# Side-chain substitutions at the interface of a minibinder with acylphosphatase

The starting design was a 90-residue minibinder that lay against acylphosphatase with two helices and the loop between them.

Target sequence: MERVTAVARGRVQGVGYRYYVSECAHATGIHGWVKNEPDGTVRIVAESSPAALDDFIRLAHARNDPVIRVDEITVEKGQATGEFHGFRVSW

Starting design: SKLMAEIAKVKYNLRAEVYGAFQYIAENADEDGPNGGKLKELMEETLSIYVAVLKTNDPKKIAKYKKQVQAKIAEIKKVVDKEIAEKAAQ

Co-folded model of the target and the binder:
């Protein structure tokens, strides 16, 4: 089990991206959280198997979405703590 | 196919309903307020069912799950409207 901290850049705030990320997390079995950052980016912390995290990050690019435009996702990998029991959207 | 195009349209329109409900929560309710726990539970339940819609192309399952999602959205609206009313009464 691994942990990723990801930062998404682009048109990712005010367009439903946090809810889309939560959708991706439920689809891939990811635990963690997502929130908007003051600099216009979206931060994601996620824990799961390496394969599930790879699928999750791929989906988080929101390819083919008519409104969401993700220009870049920066990913940092680390050790999982096991602290998350669901996937939370900060509002 | 024509059927697959209709299914995709249903899924995308349902997404707009789900995300709209979640935005309504964000605009009008406090995460740490009296209904925060209930609203988090409803969001999780709604999203779980919505993801089930996305994972199938069976029109009967889609119709059944869509109805369930819409019922959850109605419950969300009721809870948020109650919080709005409580704030207005203070």
């Amino acid at each position: 089990m691994e942990r990723v901290t990801a930062v998404a850049r682009g048109r990712v705030q005010g367009v439903g991206y946090r809810y889309y990320v939560s959708e991706c997390a439920h689809a891939t079995g990811i635990h963690g959280w997502v929130k908007n950052e003051p600099d216009g980016t979206v931060r994601i912390v996620a824990e799961s198997s390496p394969a599930a995290l790879d699928d999750f990050i791929r989906l988080a690019h929101a390819r083919n979405d008519p409104v969401i435009r993700v220009d870049e996702i920066t990913v940092e990998k680390g050790q999982a703590t096991g602290e998350f029991h669901g996937f939370r959207v900060s509002w | 196919s024509k059927l697959m195009a209709e299914i995709a349209k249903v899924k995308y329109n349902l997404r707009a309903e789900v995300y709209g409900a979640f935005q309504y929560i964000a605009e009008n309710a406090d995460e740490d307020g009296p209904n925060g726990g209930k609203l988090k539970e409803l969001m999780e339940e709604t999203l779980s069912i919505y993801v089930a819609v996305l994972k199938t192309n069976d029109p009967k399952k889609i119709a059944k799950y869509k109805k369930q999602v819409q019922a959850k959205i109605a419950e969300i609206k009721k809870v948020v409207d109650k919080e709005i009313a409580e704030k207005a009464a203070q």

The binder's first helix met Tyr19, Tyr20 and Glu23 on a helix of the target and reached the target loop residues Asp65 and Pro66. Its second helix ran along target Ser22, Glu23, His26 and Ala27. Both helices and their connecting loop gathered around Trp91, the target's last residue, close to target Arg88.

All structures and effects on binding described here came from a structure prediction model, and none was measured in the laboratory. Each variant carried one substitution in the binder and was compared with the parent sequence, meaning the best design up to that point.

## Contacts around the target helix

Changing Gln23 to Leu in the first helix gave a predicted loss. The glutamine had formed a hydrogen bond with target Tyr19, which a leucine side chain cannot do, and the variant could not be placed on the target with confidence. A polar partner therefore seemed to suit this tyrosine.

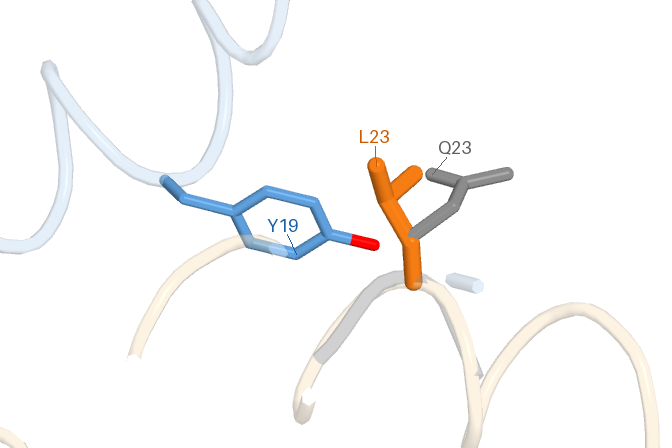
Gln23 to Leu beside target Tyr19, with the old side chain in gray, the new one in orange and the target in blue. Each close-up shows one of several predicted models, with close polar atoms joined by dashes; the text follows the consensus of the predictions, so the two can differ.

Tyr50 to Met, in the second helix, also ranked lower. The tyrosine had only grazed target Glu23, yet its replacement left the binding arrangement uncertain. So slight a contact did not readily explain the result.

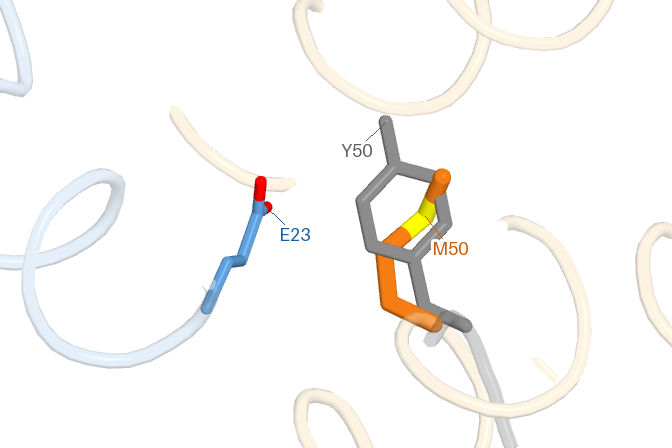
Tyr50 to Met, shown with target Glu23.

Computed binding went down with Arg15 to Val in the first helix. The arginine had made a salt bridge with target Asp65, and no reliable complex emerged without it. Valine, short and uncharged, presumably offered nothing comparable to this acidic loop residue.

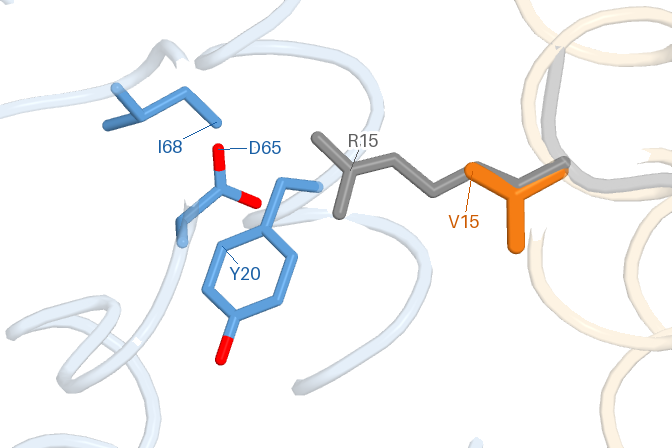
Arg15 to Val, overlaid on the parent's pose near target Tyr20, Asp65 and Ile68.

## The connecting loop and the second helix

In the binder's loop, Glu31 to Asp ranked below the parent sequence. The glutamate had formed a salt bridge with target Arg88, rested against target Trp91 and hydrogen-bonded to that residue's backbone. The variant had no well-defined placement. Since aspartate keeps the charge but is one methylene shorter, reach probably mattered here.

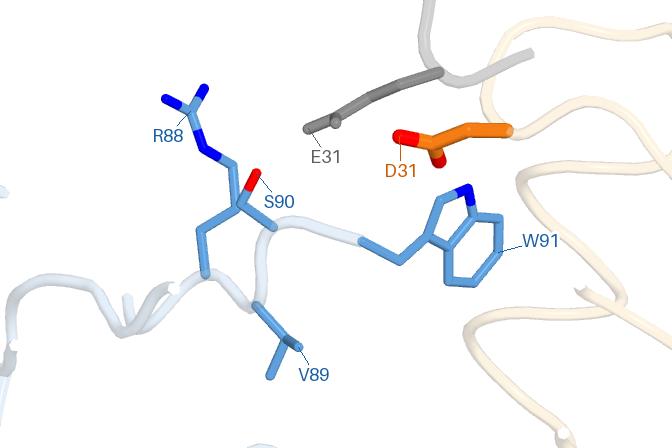
Glu31 to Asp, with target Arg88, Val89, Ser90 and Trp91.

The nearby loop substitution Ala29 to Leu left computed binding about the same and was not retained. The alanine had hydrogen-bonded to target Trp91 through its backbone, whereas the leucine only brushed that residue. The larger side chain apparently found little surface to cover.

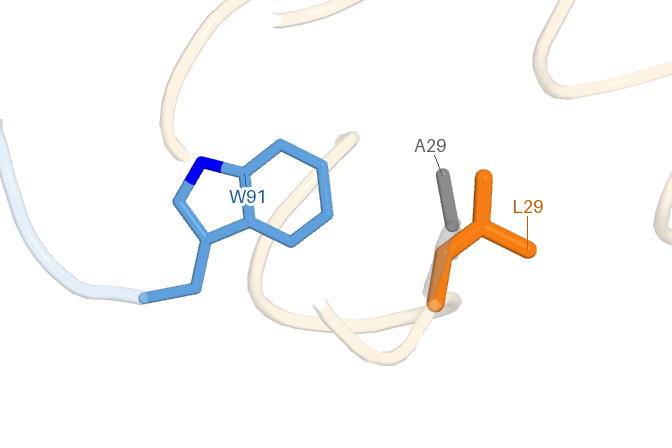
Ala29 to Leu next to target Trp91.

A predicted loss followed Lys55 to Arg in the second helix. The lysine had lain against target Ala27, and with arginine the model was unsure how the binder sat. Charge was conserved, so the broader guanidinium group may have been the difficulty.

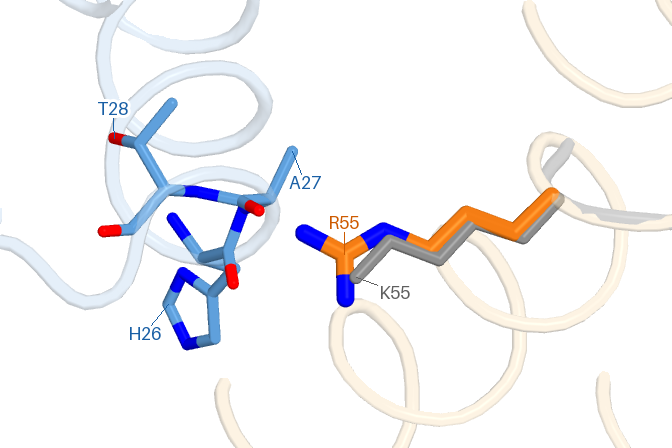
Lys55 to Arg, superimposed on the parent's pose beside target His26, Ala27 and Thr28.

Lys40 to Ser, also in the second helix, ranked about level with the parent sequence and was not carried forward. The lysine had touched target Trp91 while holding its positive charge near target Arg88. Serine hydrogen-bonded to both. Elsewhere, binder Ala26 lost its contact with the tryptophan, and binder Ala29 exchanged its backbone hydrogen bond to that residue for a packing contact. These changes may have offset one another.

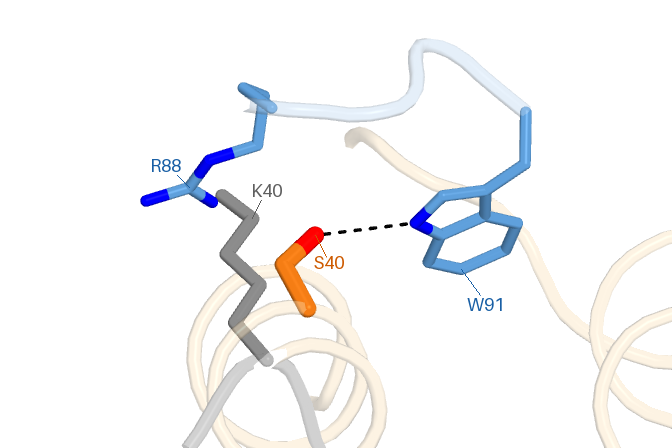
Lys40 to Ser, with target Arg88 and Trp91.

At the adjacent position, Leu39 to Glu lowered computed binding. The leucine had been in marginal contact with target Trp91, and the variant yielded no dependable complex. A carboxylate may have been poorly suited to the largely nonpolar surroundings of the indole ring.

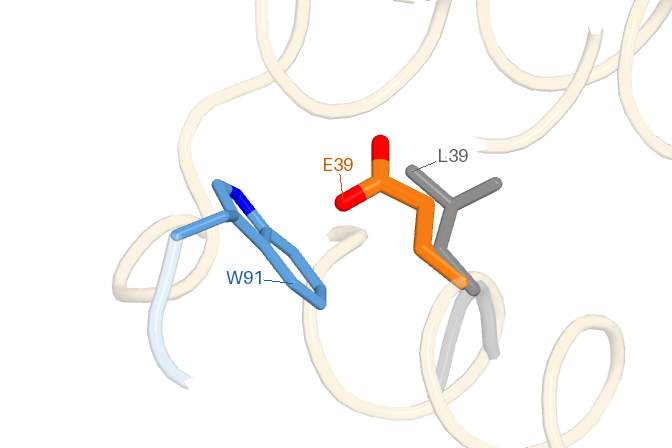
Leu39 to Glu, overlaid on the parent's pose near target Trp91.

Lys40 to Ala produced a large predicted gain, and this variant became the parent sequence. Alanine kept the contact with target Trp91 without placing a like charge beside target Arg88. Relief of repulsion could not be the whole explanation, because serine had also removed the charge, to no net benefit. The position appeared to favor a side chain that was both small and nonpolar against the tryptophan.

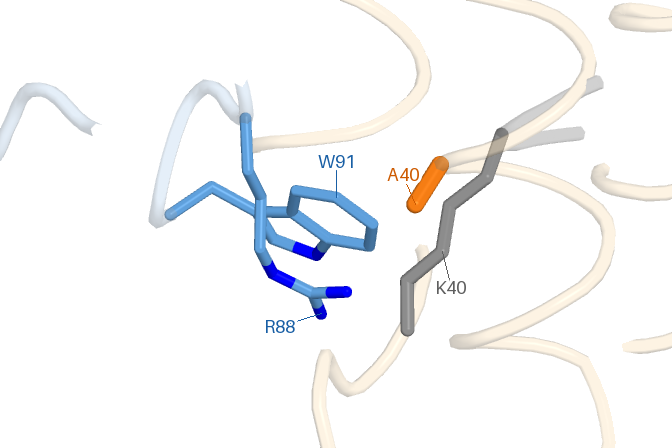
Lys40 to Ala beside target Arg88 and Trp91.

## Aromatic and polar contacts across the binding face

Computed binding fell sharply with Phe22 to Met in the first helix. The phenylalanine had packed against target Tyr19, while the methionine variant lacked a trustworthy placement. A flexible chain was probably a poor substitute for a flat, rigid ring against that tyrosine.

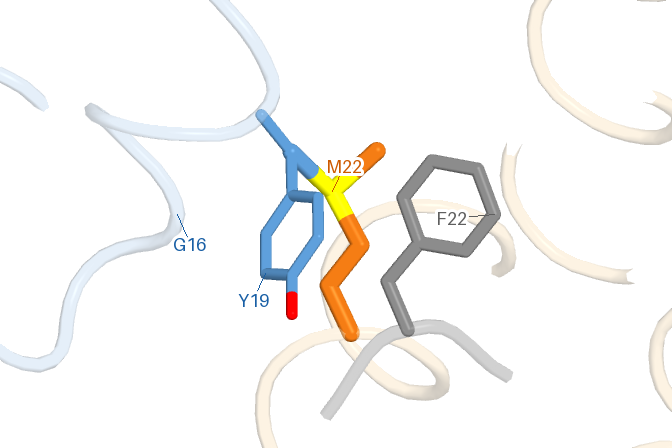
Phe22 to Met, shown with target Gly16 and Tyr19.

Glu31 to Phe ranked far lower. In this parent sequence the loop glutamate had contacted target Arg88, Ser90 and Trp91, with a salt bridge to the arginine and hydrogen bonds to the serine and the tryptophan backbone. A phenyl ring can supply none of these polar interactions, which likely explained why no convincing complex was obtained.

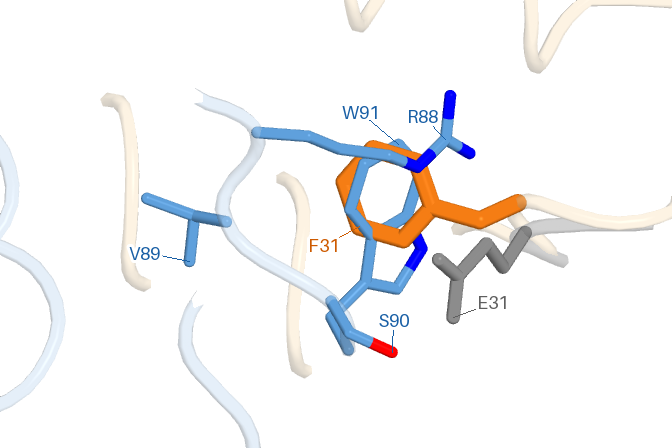
Glu31 to Phe, superimposed on the parent's pose with target Arg88, Val89, Ser90 and Trp91.

In the second helix, Leu47 to Tyr brought a large predicted loss. The leucine had sat against target Ser22, Glu23 and His26, and with tyrosine the binder's position became doubtful. The ring may have been too bulky and rigid for the space against the target helix.

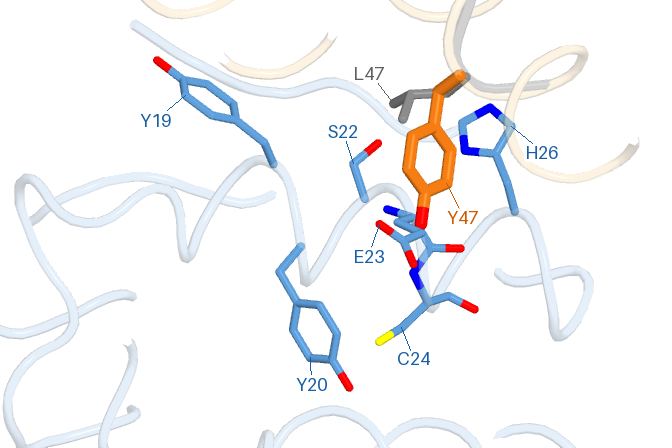
Leu47 to Tyr, overlaid on the parent's pose among target residues including Ser22, Glu23 and His26.

Changing the binder's Tyr19 to Val sent computed binding steeply down. This first-helix tyrosine had packed against the target's Tyr19 and Tyr20, and had hydrogen-bonded to target Glu23 and the backbone of target Tyr20. The variant could not be reliably positioned, plausibly because valine lacks both the ring and the hydroxyl.

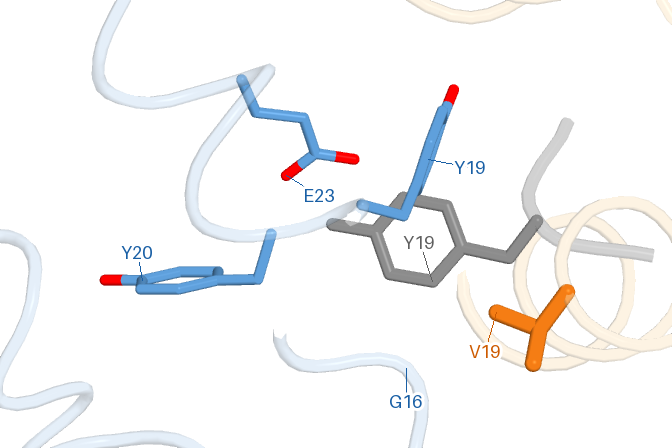
Binder Tyr19 to Val, with target Gly16, Tyr19, Tyr20 and Glu23.

Tyr50 to Lys ranked far below the parent sequence, in which the tyrosine rested on target Glu23. Although lysine could in principle pair with that glutamate, no clear binding mode was predicted. Together with the methionine result, this suggested that the site preferred the tyrosine's shape to a flexible chain, charged or not.

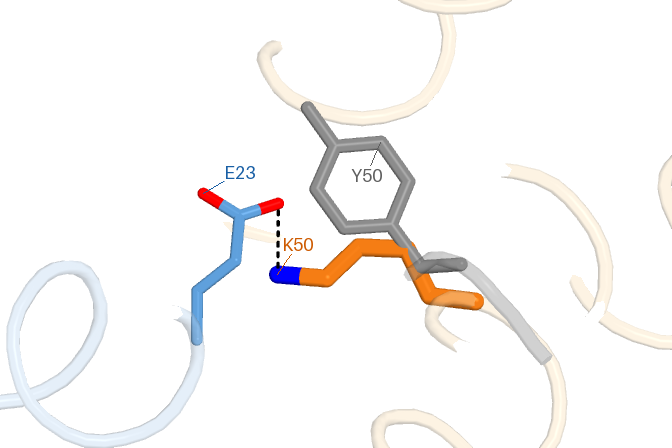
Tyr50 to Lys next to target Glu23.

A large predicted loss also accompanied the binder's Tyr19 to Phe. The substitution removed only the hydroxyl, the group able to hydrogen-bond to target Glu23 and the target Tyr20 backbone, yet the complex again became uncertain. The ring alone thus seemed insufficient, a distinction the valine variant could not have shown.

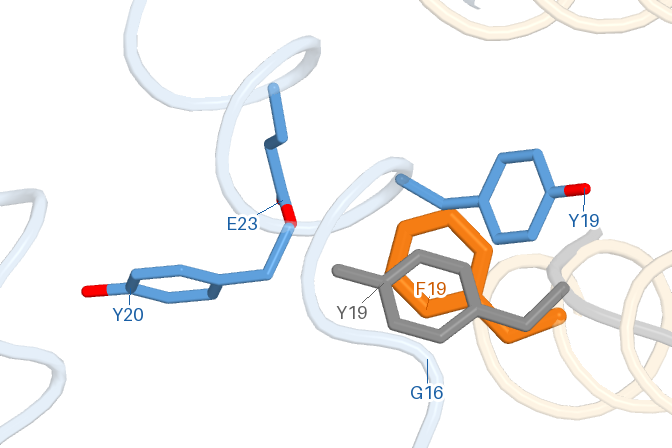
Binder Tyr19 to Phe, with target Gly16, Tyr19, Tyr20 and Glu23.

## Positions facing the target's C-terminal segment and helix

Gly37 to Glu, near the start of the second helix, ranked higher and joined Ala40 in the parent sequence. The glycine had made no consistent contact with the target, whereas the glutamate formed a salt bridge with target Arg88. The predicted gain probably came from giving this arginine another acidic partner alongside binder Glu31.

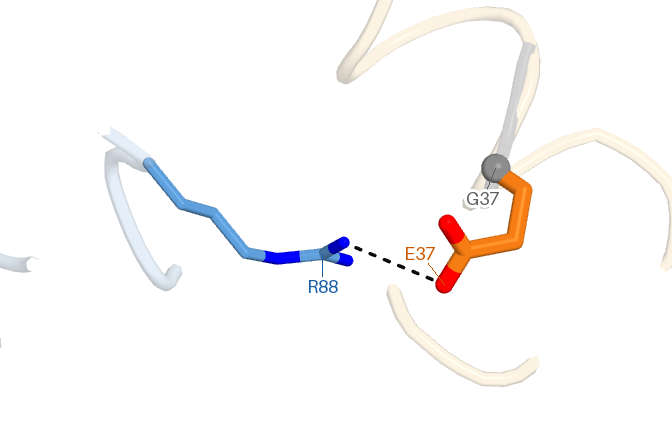
Gly37 to Glu beside target Arg88.

With Leu47 to Ser, computed binding dropped markedly. The leucine had covered target Ser22, Glu23 and His26, and the serine variant was left without a credible placement. A small polar side chain probably left this part of the interface underfilled.

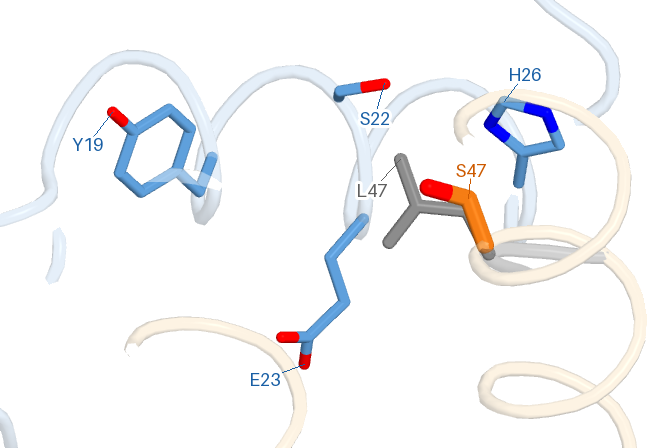
Leu47 to Ser, superimposed on the parent's pose with target Tyr19, Ser22, Glu23 and His26.

Glu31 to Asn in the loop resulted in a large predicted loss. Asparagine still touched target Trp91, but it lost the salt bridge to target Arg88, the contacts with target Ser90 and the hydrogen bond to the tryptophan backbone. A new contact between binder Ala40 and target Arg88 did not compensate. Read with the aspartate and phenylalanine variants, the result implied that the position needed both the length and the charge of glutamate.

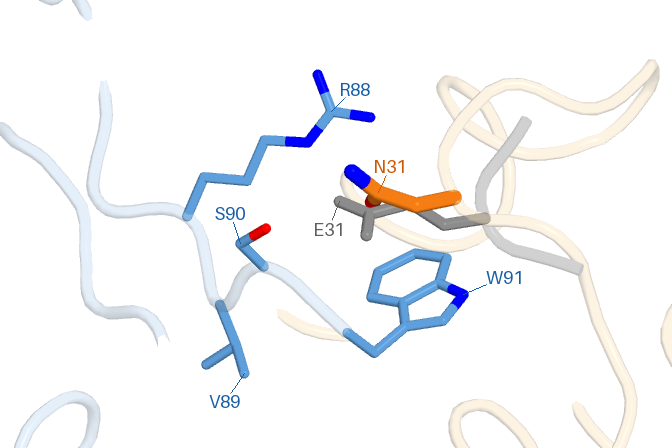
Glu31 to Asn, shown with target Arg88, Val89, Ser90 and Trp91.

Leu47 to Met ranked far higher and was retained. Methionine contacted the same target residues as leucine, namely Ser22, Glu23 and His26, so the contacts alone did not account for the difference. Its unbranched, flexible nonpolar chain may have fitted more closely into a space that tyrosine overfilled and serine left partly empty.

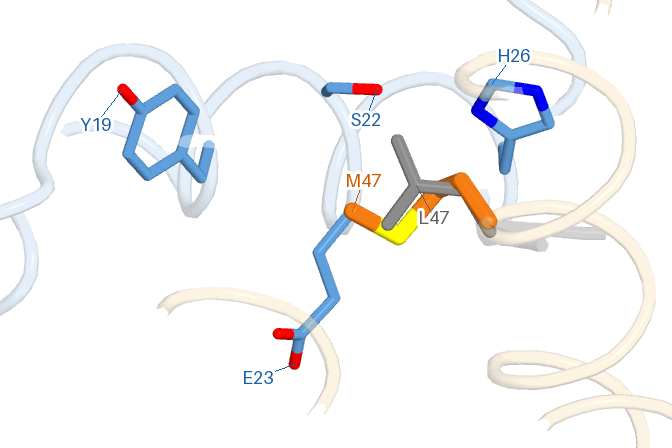
Leu47 to Met, with target Tyr19, Ser22, Glu23 and His26.

## The interface as a whole

The best design combined Lys40 to Ala, Gly37 to Glu and Leu47 to Met, all in the second helix. It ranked far higher than the starting design, and its interface was predicted with confidence.

Final design: SKLMAEIAKVKYNLRAEVYGAFQYIAENADEDGPNGEKLAELMEETMSIYVAVLKTNDPKKIAKYKKQVQAKIAEIKKVVDKEIAEKAAQ

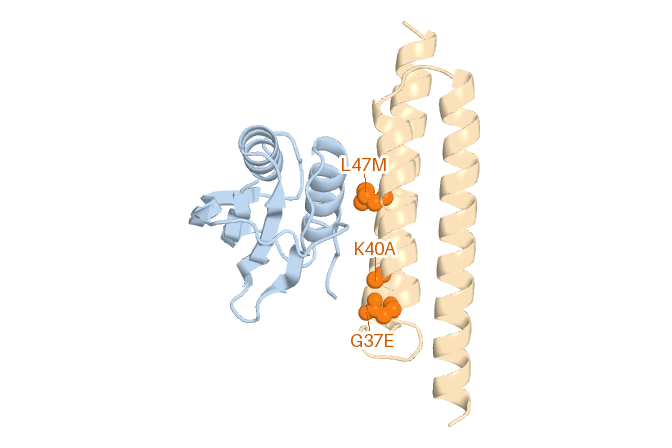
The final complex, with the target in pale blue, the binder in pale orange and the side chains that differ from the start as orange spheres.

Along the target helix, the predictions favored aromatic packing combined with specific hydrogen bonds. Binder position 19 called for tyrosine, hydroxyl included, against target Tyr19, Tyr20 and Glu23, while binder Phe22 and Gln23 gave the target's Tyr19 an aromatic neighbor and a polar partner. Methionine was the best residue tried at binder position 47, facing target Ser22, Glu23 and His26. Toward the edges, the binder's Tyr50 by target Glu23, Lys55 by target Ala27 and Arg15 paired with target Asp65 were each preferred to the replacements tried.

At the target's C-terminal segment, the predictions favored nonpolar packing around Trp91 and acidic partners for Arg88. In the binder this meant alanine at position 40, leucine at 39 and glutamates at 31 and 37. They argued against a lysine beside the target's arginine, a carboxylate at binder position 39, a shorter or neutral side chain at 31, a bulky ring or small polar group at 47, and flexible chains in place of the rings at 22 and 50.